The binder covers a largely helical patch of a fungal kinesin light chain, along with an adjoining loop. The surface mixes leucines and methionines with polar and acidic side chains.

The target sequence, which may be a single domain of the protein: METRKRVLGEEHPSTLTSMNNLAFTWKGQGRDADALRLMNQCLELLMKVLGMSHPNTVSALTTLLQWSGVDLESLSSMVGDASTTRNE

The starting binder, a nanobody: QVKLEESGGGLVQAGRSLRLSCAASEHLDSLFIIGWFRQAPGKERESVAVIVVRADLTSYADSVKGRFTISRDNAKKTLYLQMNSLKPEDTAVYYCAANDRDELLRWSWGQGTQVTVSS

Residues are numbered sequentially along each chain, without an antibody numbering scheme. Every structure and binding effect described here is computed, not measured. All swaps are in the binder, and each mutant is made from, and compared with, the best design so far.

## Mutant 1

In CDR2, A55 rests against the target's M52. What does A55Y do to complex formation?

Result: Complex formation is predicted to be favoured, and Y55 is kept. The binder shifts, and the tyrosine lies against target L43 and M47 while binder L57 takes over M52. Binder F32 leaves L43, and S59 and R101 lose hydrogen bonds. The large ring probably makes up for this by covering hydrophobic surface beyond alanine's reach.

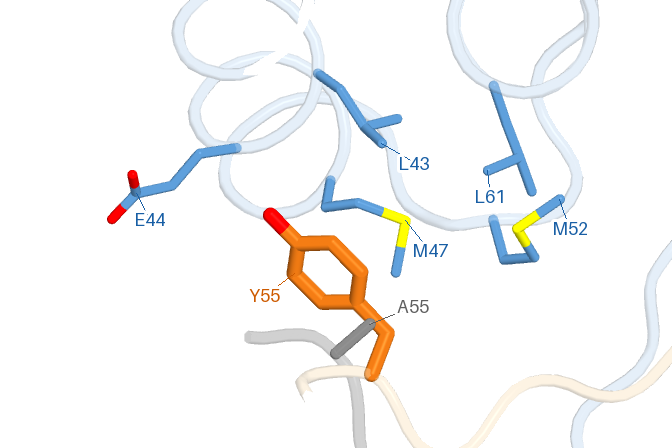
A55Y beside target L43, M47 and M52, with the old side chain gray, the new one orange and target residues blue. Each close-up shows one of several predicted models, with close polar atoms joined by dashes; the discussion ignores those that don't recur across predictions.

## Mutant 2

R54 in CDR2 forms a salt bridge with target E44, and N99 in CDR3 grazes target S68. Would R54Y+N99Q change binding?

Result: Yes, the mutant is predicted to bind far more weakly, and it has no reliable docked position. Tyrosine cannot supply the charge that pairs with E44, a plausible cause, though N99Q may contribute.

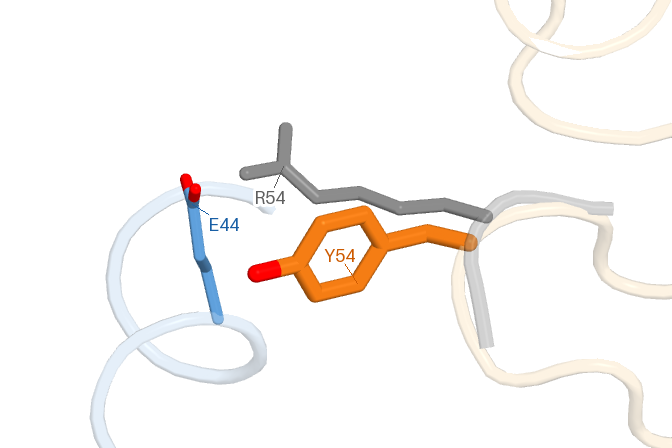
R54Y near target E44.

## Mutant 3

I33 in CDR1 sits against target L65 and V70, and R54 pairs with E44. Does I33T+R54K raise binding?

Result: It does, in the prediction, and both swaps are carried forward. Lysine preserves the salt bridge. The smaller threonine only brushes L65 and V70, while binder V52 settles against L65. The hydrophobic contact may simply be redistributed, and neither swap can be credited alone.

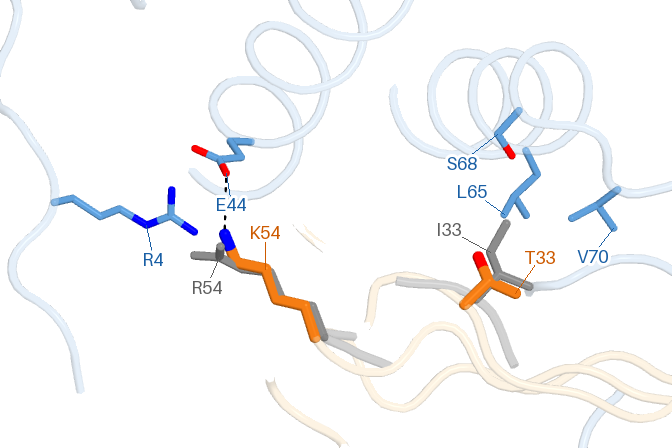
I33T+R54K with target E44, L65 and V70.

## Mutant 4

D56 in CDR2 contacts target R86. In CDR3, D100 has no stable partner and R101 grazes target N40. What is the binding consequence of D56G+D100T+R101E?

Result: Predicted binding is enhanced, and all three swaps stay. The binder repositions, with G56 lightly touching target M78 and T100 still unengaged. E101 hydrogen-bonds to N40 despite lying near the like-charged target E44. That bond may help, as may glycine's backbone freedom, but their shares are unknown.

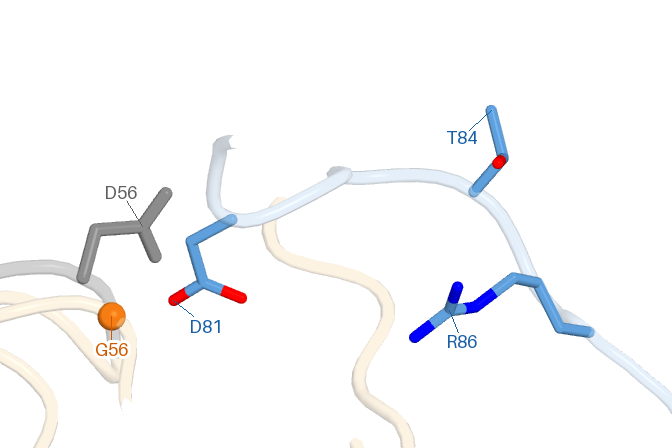
D56G near target D81, T84 and R86.

## Mutant 5

K54 pairs with target E44, and G56 skims target M78. Which way does affinity move with K54R+G56S?

Result: Predicted affinity moves downward. Arginine retains the salt bridge and serine still skims M78, so the contacts do not explain the loss.

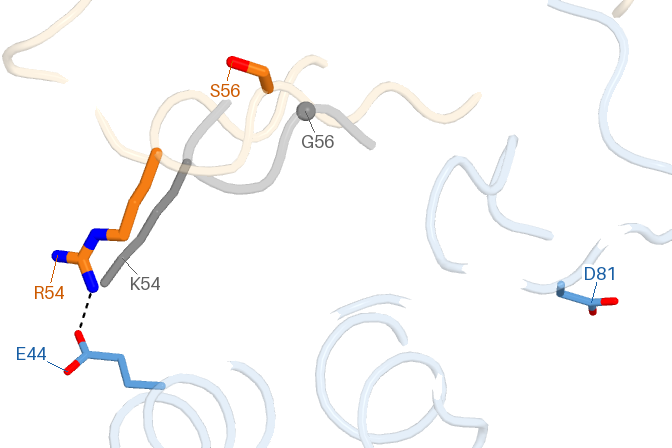
K54R+G56S with target E44 and D81.

## Mutant 6

Y55 covers target L43 and M47, next to G56 and its light contact with M78. Does Y55M+G56D reduce affinity?

Result: Yes, predicted affinity falls sharply. M55 touches target L43, M47, M52 and L61, while D56 grazes target A82. Touching more residues is no guarantee of a better fit. A flexible chain may substitute poorly for a rigid ring, or the aspartate may be unwelcome.

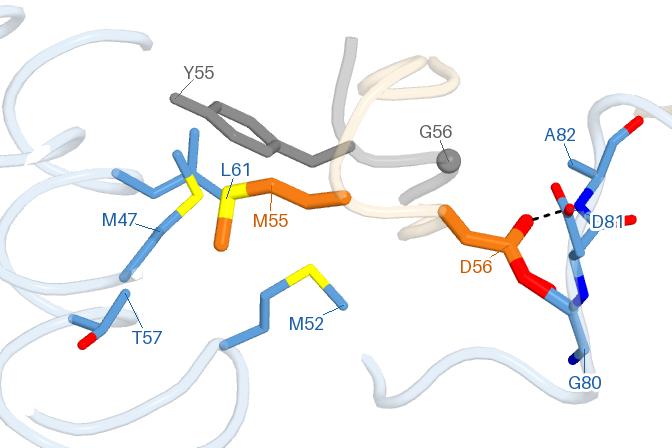
Y55M+G56D among target M47, M52, L61 and A82.

## Mutant 7

T33 brushes target L65 and V70, Y55 covers L43 and M47, and G56 skims M78. How does T33I+Y55A+G56D affect complex formation?

Result: Complex formation is predicted to be strongly disfavoured, with no dependable placement of the binder. All three swaps restore starting residues. Losing the ring is a likely cause, but this mutant cannot separate it from the other changes.

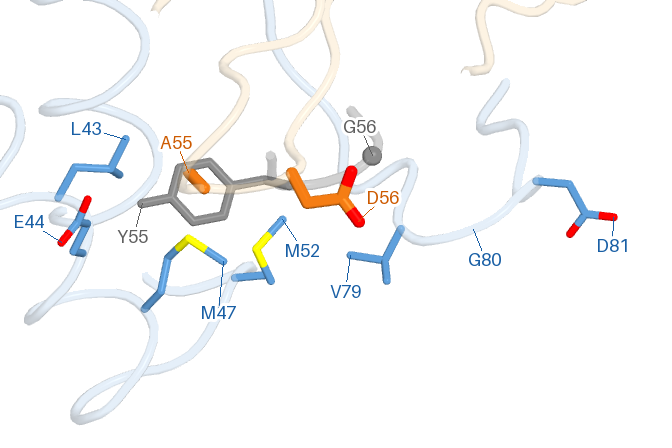
Y55A+G56D near target L43, M47 and D81.

## Mutant 8

L31 in CDR1 makes no lasting contact with the target. Would L31F make the binder bind any differently?

Result: No, predicted binding is essentially the same, and the swap is not kept. Binder K54 gains some packing against E44, but F31 itself finds no partner, which probably explains why its extra bulk achieves so little.

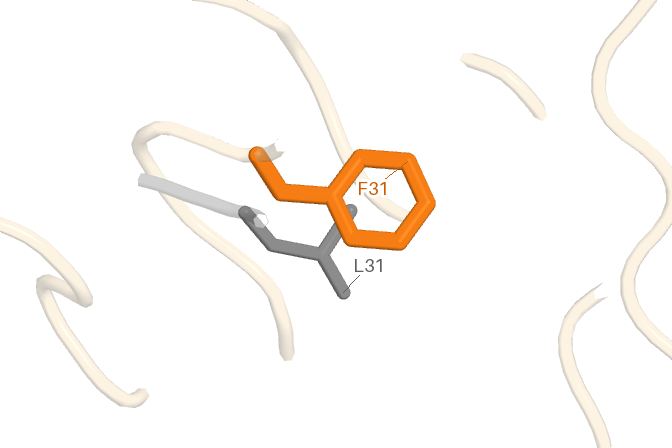
L31F, with no target residue close enough to draw.

## Mutant 9

In CDR2, V50 nestles against target V70 and L72, while I51 has no consistent contact. Does V50G+I51F raise binding?

Result: It doesn't; it lowers predicted binding. G50 loses V70 and only grazes L72, and F51 gains nothing. Removing the valine probably leaves a hydrophobic gap, although the phenylalanine could also disturb the loop.

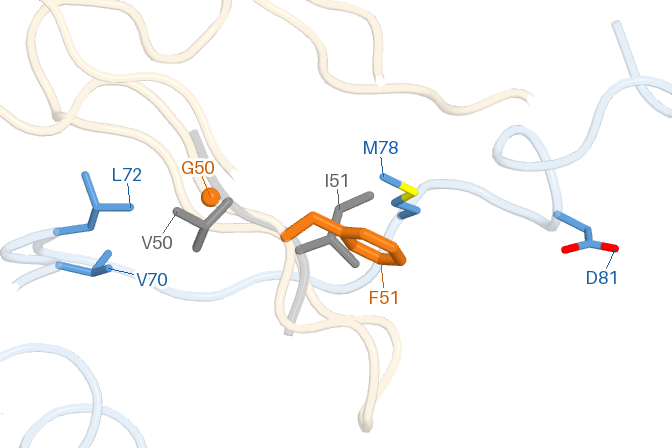
V50G+I51F with target V70, L72 and M78.

## Mutant 10

Y55 lies across target L43 and M47. What follows for binding from Y55A alone?

Result: Predicted binding is greatly reduced. The binder shifts, and alanine reaches only target M52. This single swap isolates the tyrosine's importance, which most likely comes from filling the space by L43 and M47.

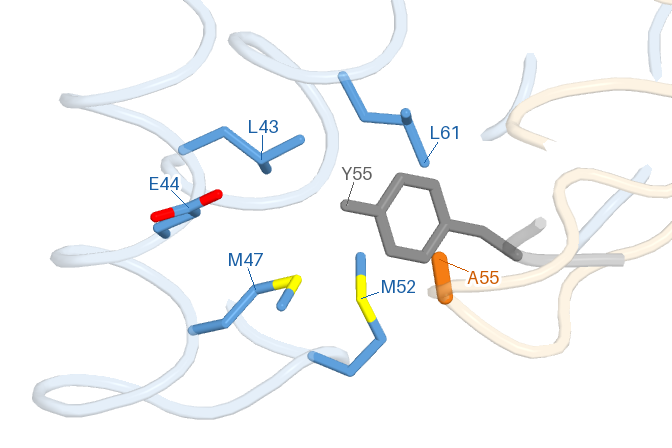
Y55A facing target L43, M47 and M52.

## Mutant 11

Again Y55 covers target L43 and M47, and G56 lightly meets M78. In which direction does Y55K+G56N move affinity?

Result: Steeply downward, by prediction, and no trustworthy binding arrangement emerges. Lysine would bring a charge to a hydrophobic patch, which is probably costly. The effect of N56 cannot be separated out.

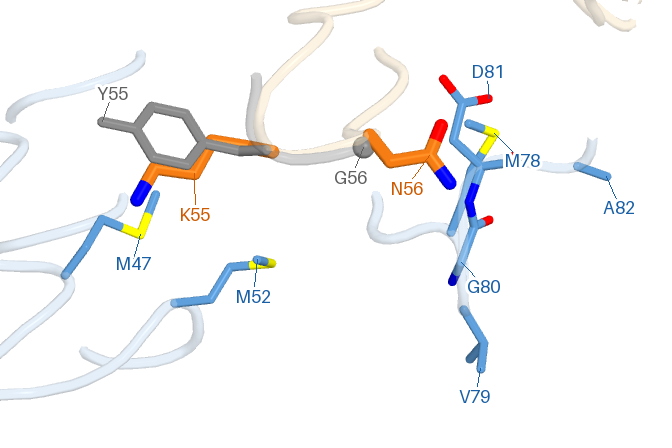
Y55K+G56N laid onto the earlier design's pose, near target M47, M52 and M78.

## Mutant 12

V52 in CDR2 fits against target L61 and L65. Does V52L reduce affinity?

Result: Yes, it reduces predicted affinity. Leucine keeps the same partners, but binder S59 loses its hydrogen bond to the backbone of target S74, and E101 loses packing against N40. The longer side chain may nudge the surfaces apart.

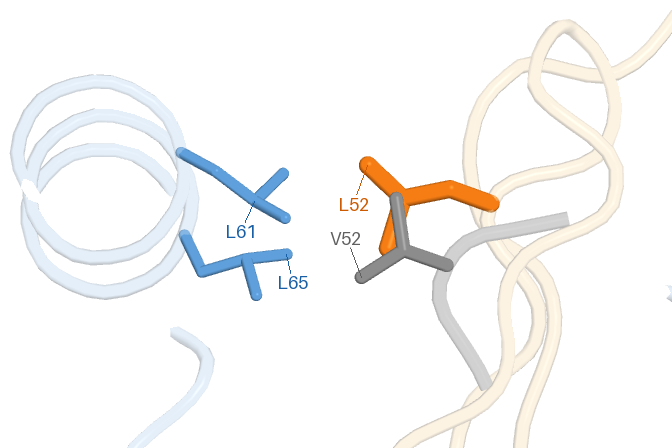
V52L against target L61 and L65.

## Mutant 13

T58 in CDR2 lightly touches target L75, S76 and M78. What does T58E mean for complex formation?

Result: It is predicted to leave complex formation about the same, so T58 stays. Glutamate skims target S77 and M78, and binder S59 loses its bond to S74. Such loose side-chain contact may explain why a charge is tolerated.

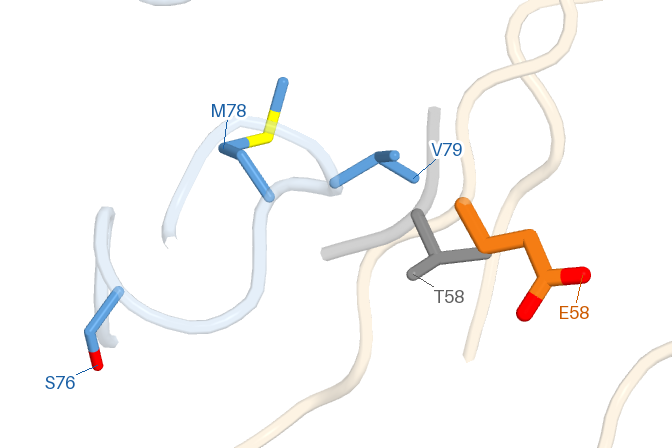
T58E alongside target S76, M78 and V79.

## Mutant 14

L57 in CDR2 leans on target M52. Would L57I alter how strongly the binder holds the target?

Result: No, the prediction is essentially unchanged, and the swap is dropped. Isoleucine reaches target L61 and M78 as well as M52, but may bury much the same hydrophobic area as leucine.

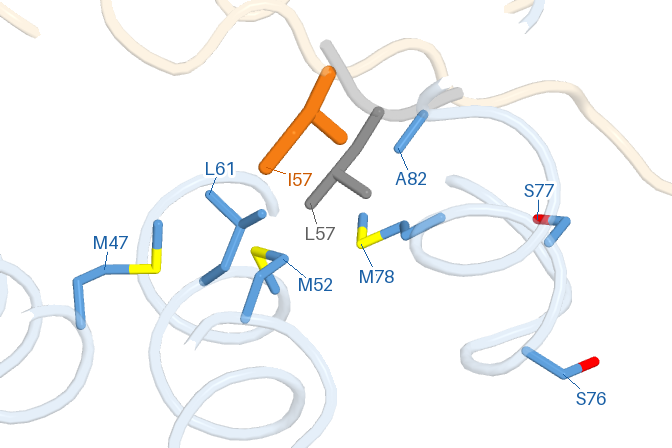
L57I among target M52, L61 and M78.

## Mutant 15

V53 in CDR2 has no persistent target contact, and L57 touches target M52. Does V53P+L57V raise binding?

Result: It does raise predicted binding, and both swaps are retained. V57 keeps M52, and P53 stays clear of the target. In this design Y55 also reaches M52 and L61, and binder I51 meets M78. Proline may stiffen the loop, or valine may make room for its neighbours; neither is tested alone.

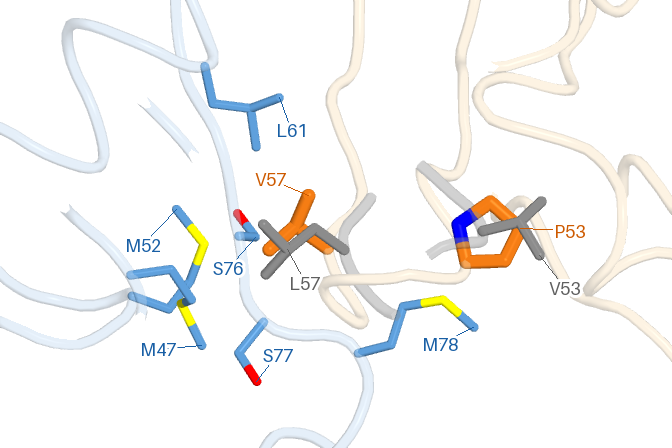
V53P+L57V near target M52, L61 and M78.

## Mutant 16

I51 now rests on target M78, and Y55 spans target L43, M47, M52 and L61. What is the consequence of I51V+Y55I for binding?

Result: Much reduced binding is predicted. V51 loses M78, I55 no longer reaches L43, and binder K54 loses its salt bridge with E44. Both side chains shrink, probably loosening the loop's fit, though the loss cannot be assigned to either.

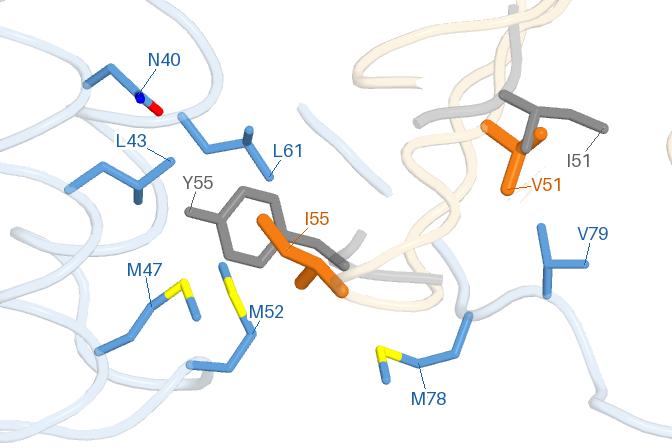
I51V+Y55I with target L43, M47, M52 and M78.

## What the target wants

The best design overall is mutant 15, which carries I33T+V53P+R54K+A55Y+D56G+L57V+D100T+R101E. It is predicted to bind far better than the start, with a confidently modelled interface.

Its sequence: QVKLEESGGGLVQAGRSLRLSCAASEHLDSLFTIGWFRQAPGKERESVAVIVPKYGVTSYADSVKGRFTISRDNAKKTLYLQMNSLKPEDTAVYYCAANTEDELLRWSWGQGTQVTVSS

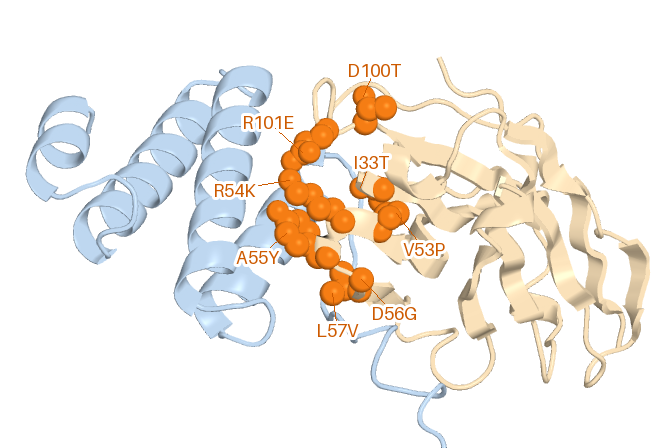
The final complex, with the target pale blue, the binder pale orange and side chains that differ from the start as orange spheres.

The predictions favour an interface centred on CDR2. The clearest preference is for tyrosine at binder position 55, over the target's hydrophobic L43, M47, M52 and L61. Beside it, they favour a positive residue at 54 to pair with target E44, lysine in the best design. Compact valines at 50 and 52 suit target V70, L72 and L65, while I51 and V57 meet target M78 and M52. Binder G56, T58 and S59 hydrogen-bond to the backbone of the target's loop at M78, S76 and S74.

In CDR3, E101 bonds to target N40, L104 and L105 cover target L36, and W107 meets target S68 and V70. Of these, only position 101 is varied, and never alone.

The predictions argue against removing the ring at 55 or lengthening V52. Mutants that replace G56, strip V50 or remove the charge at 54 also fare worse, though always with another swap present. Added bulk at 31, away from the target, brings no predicted gain.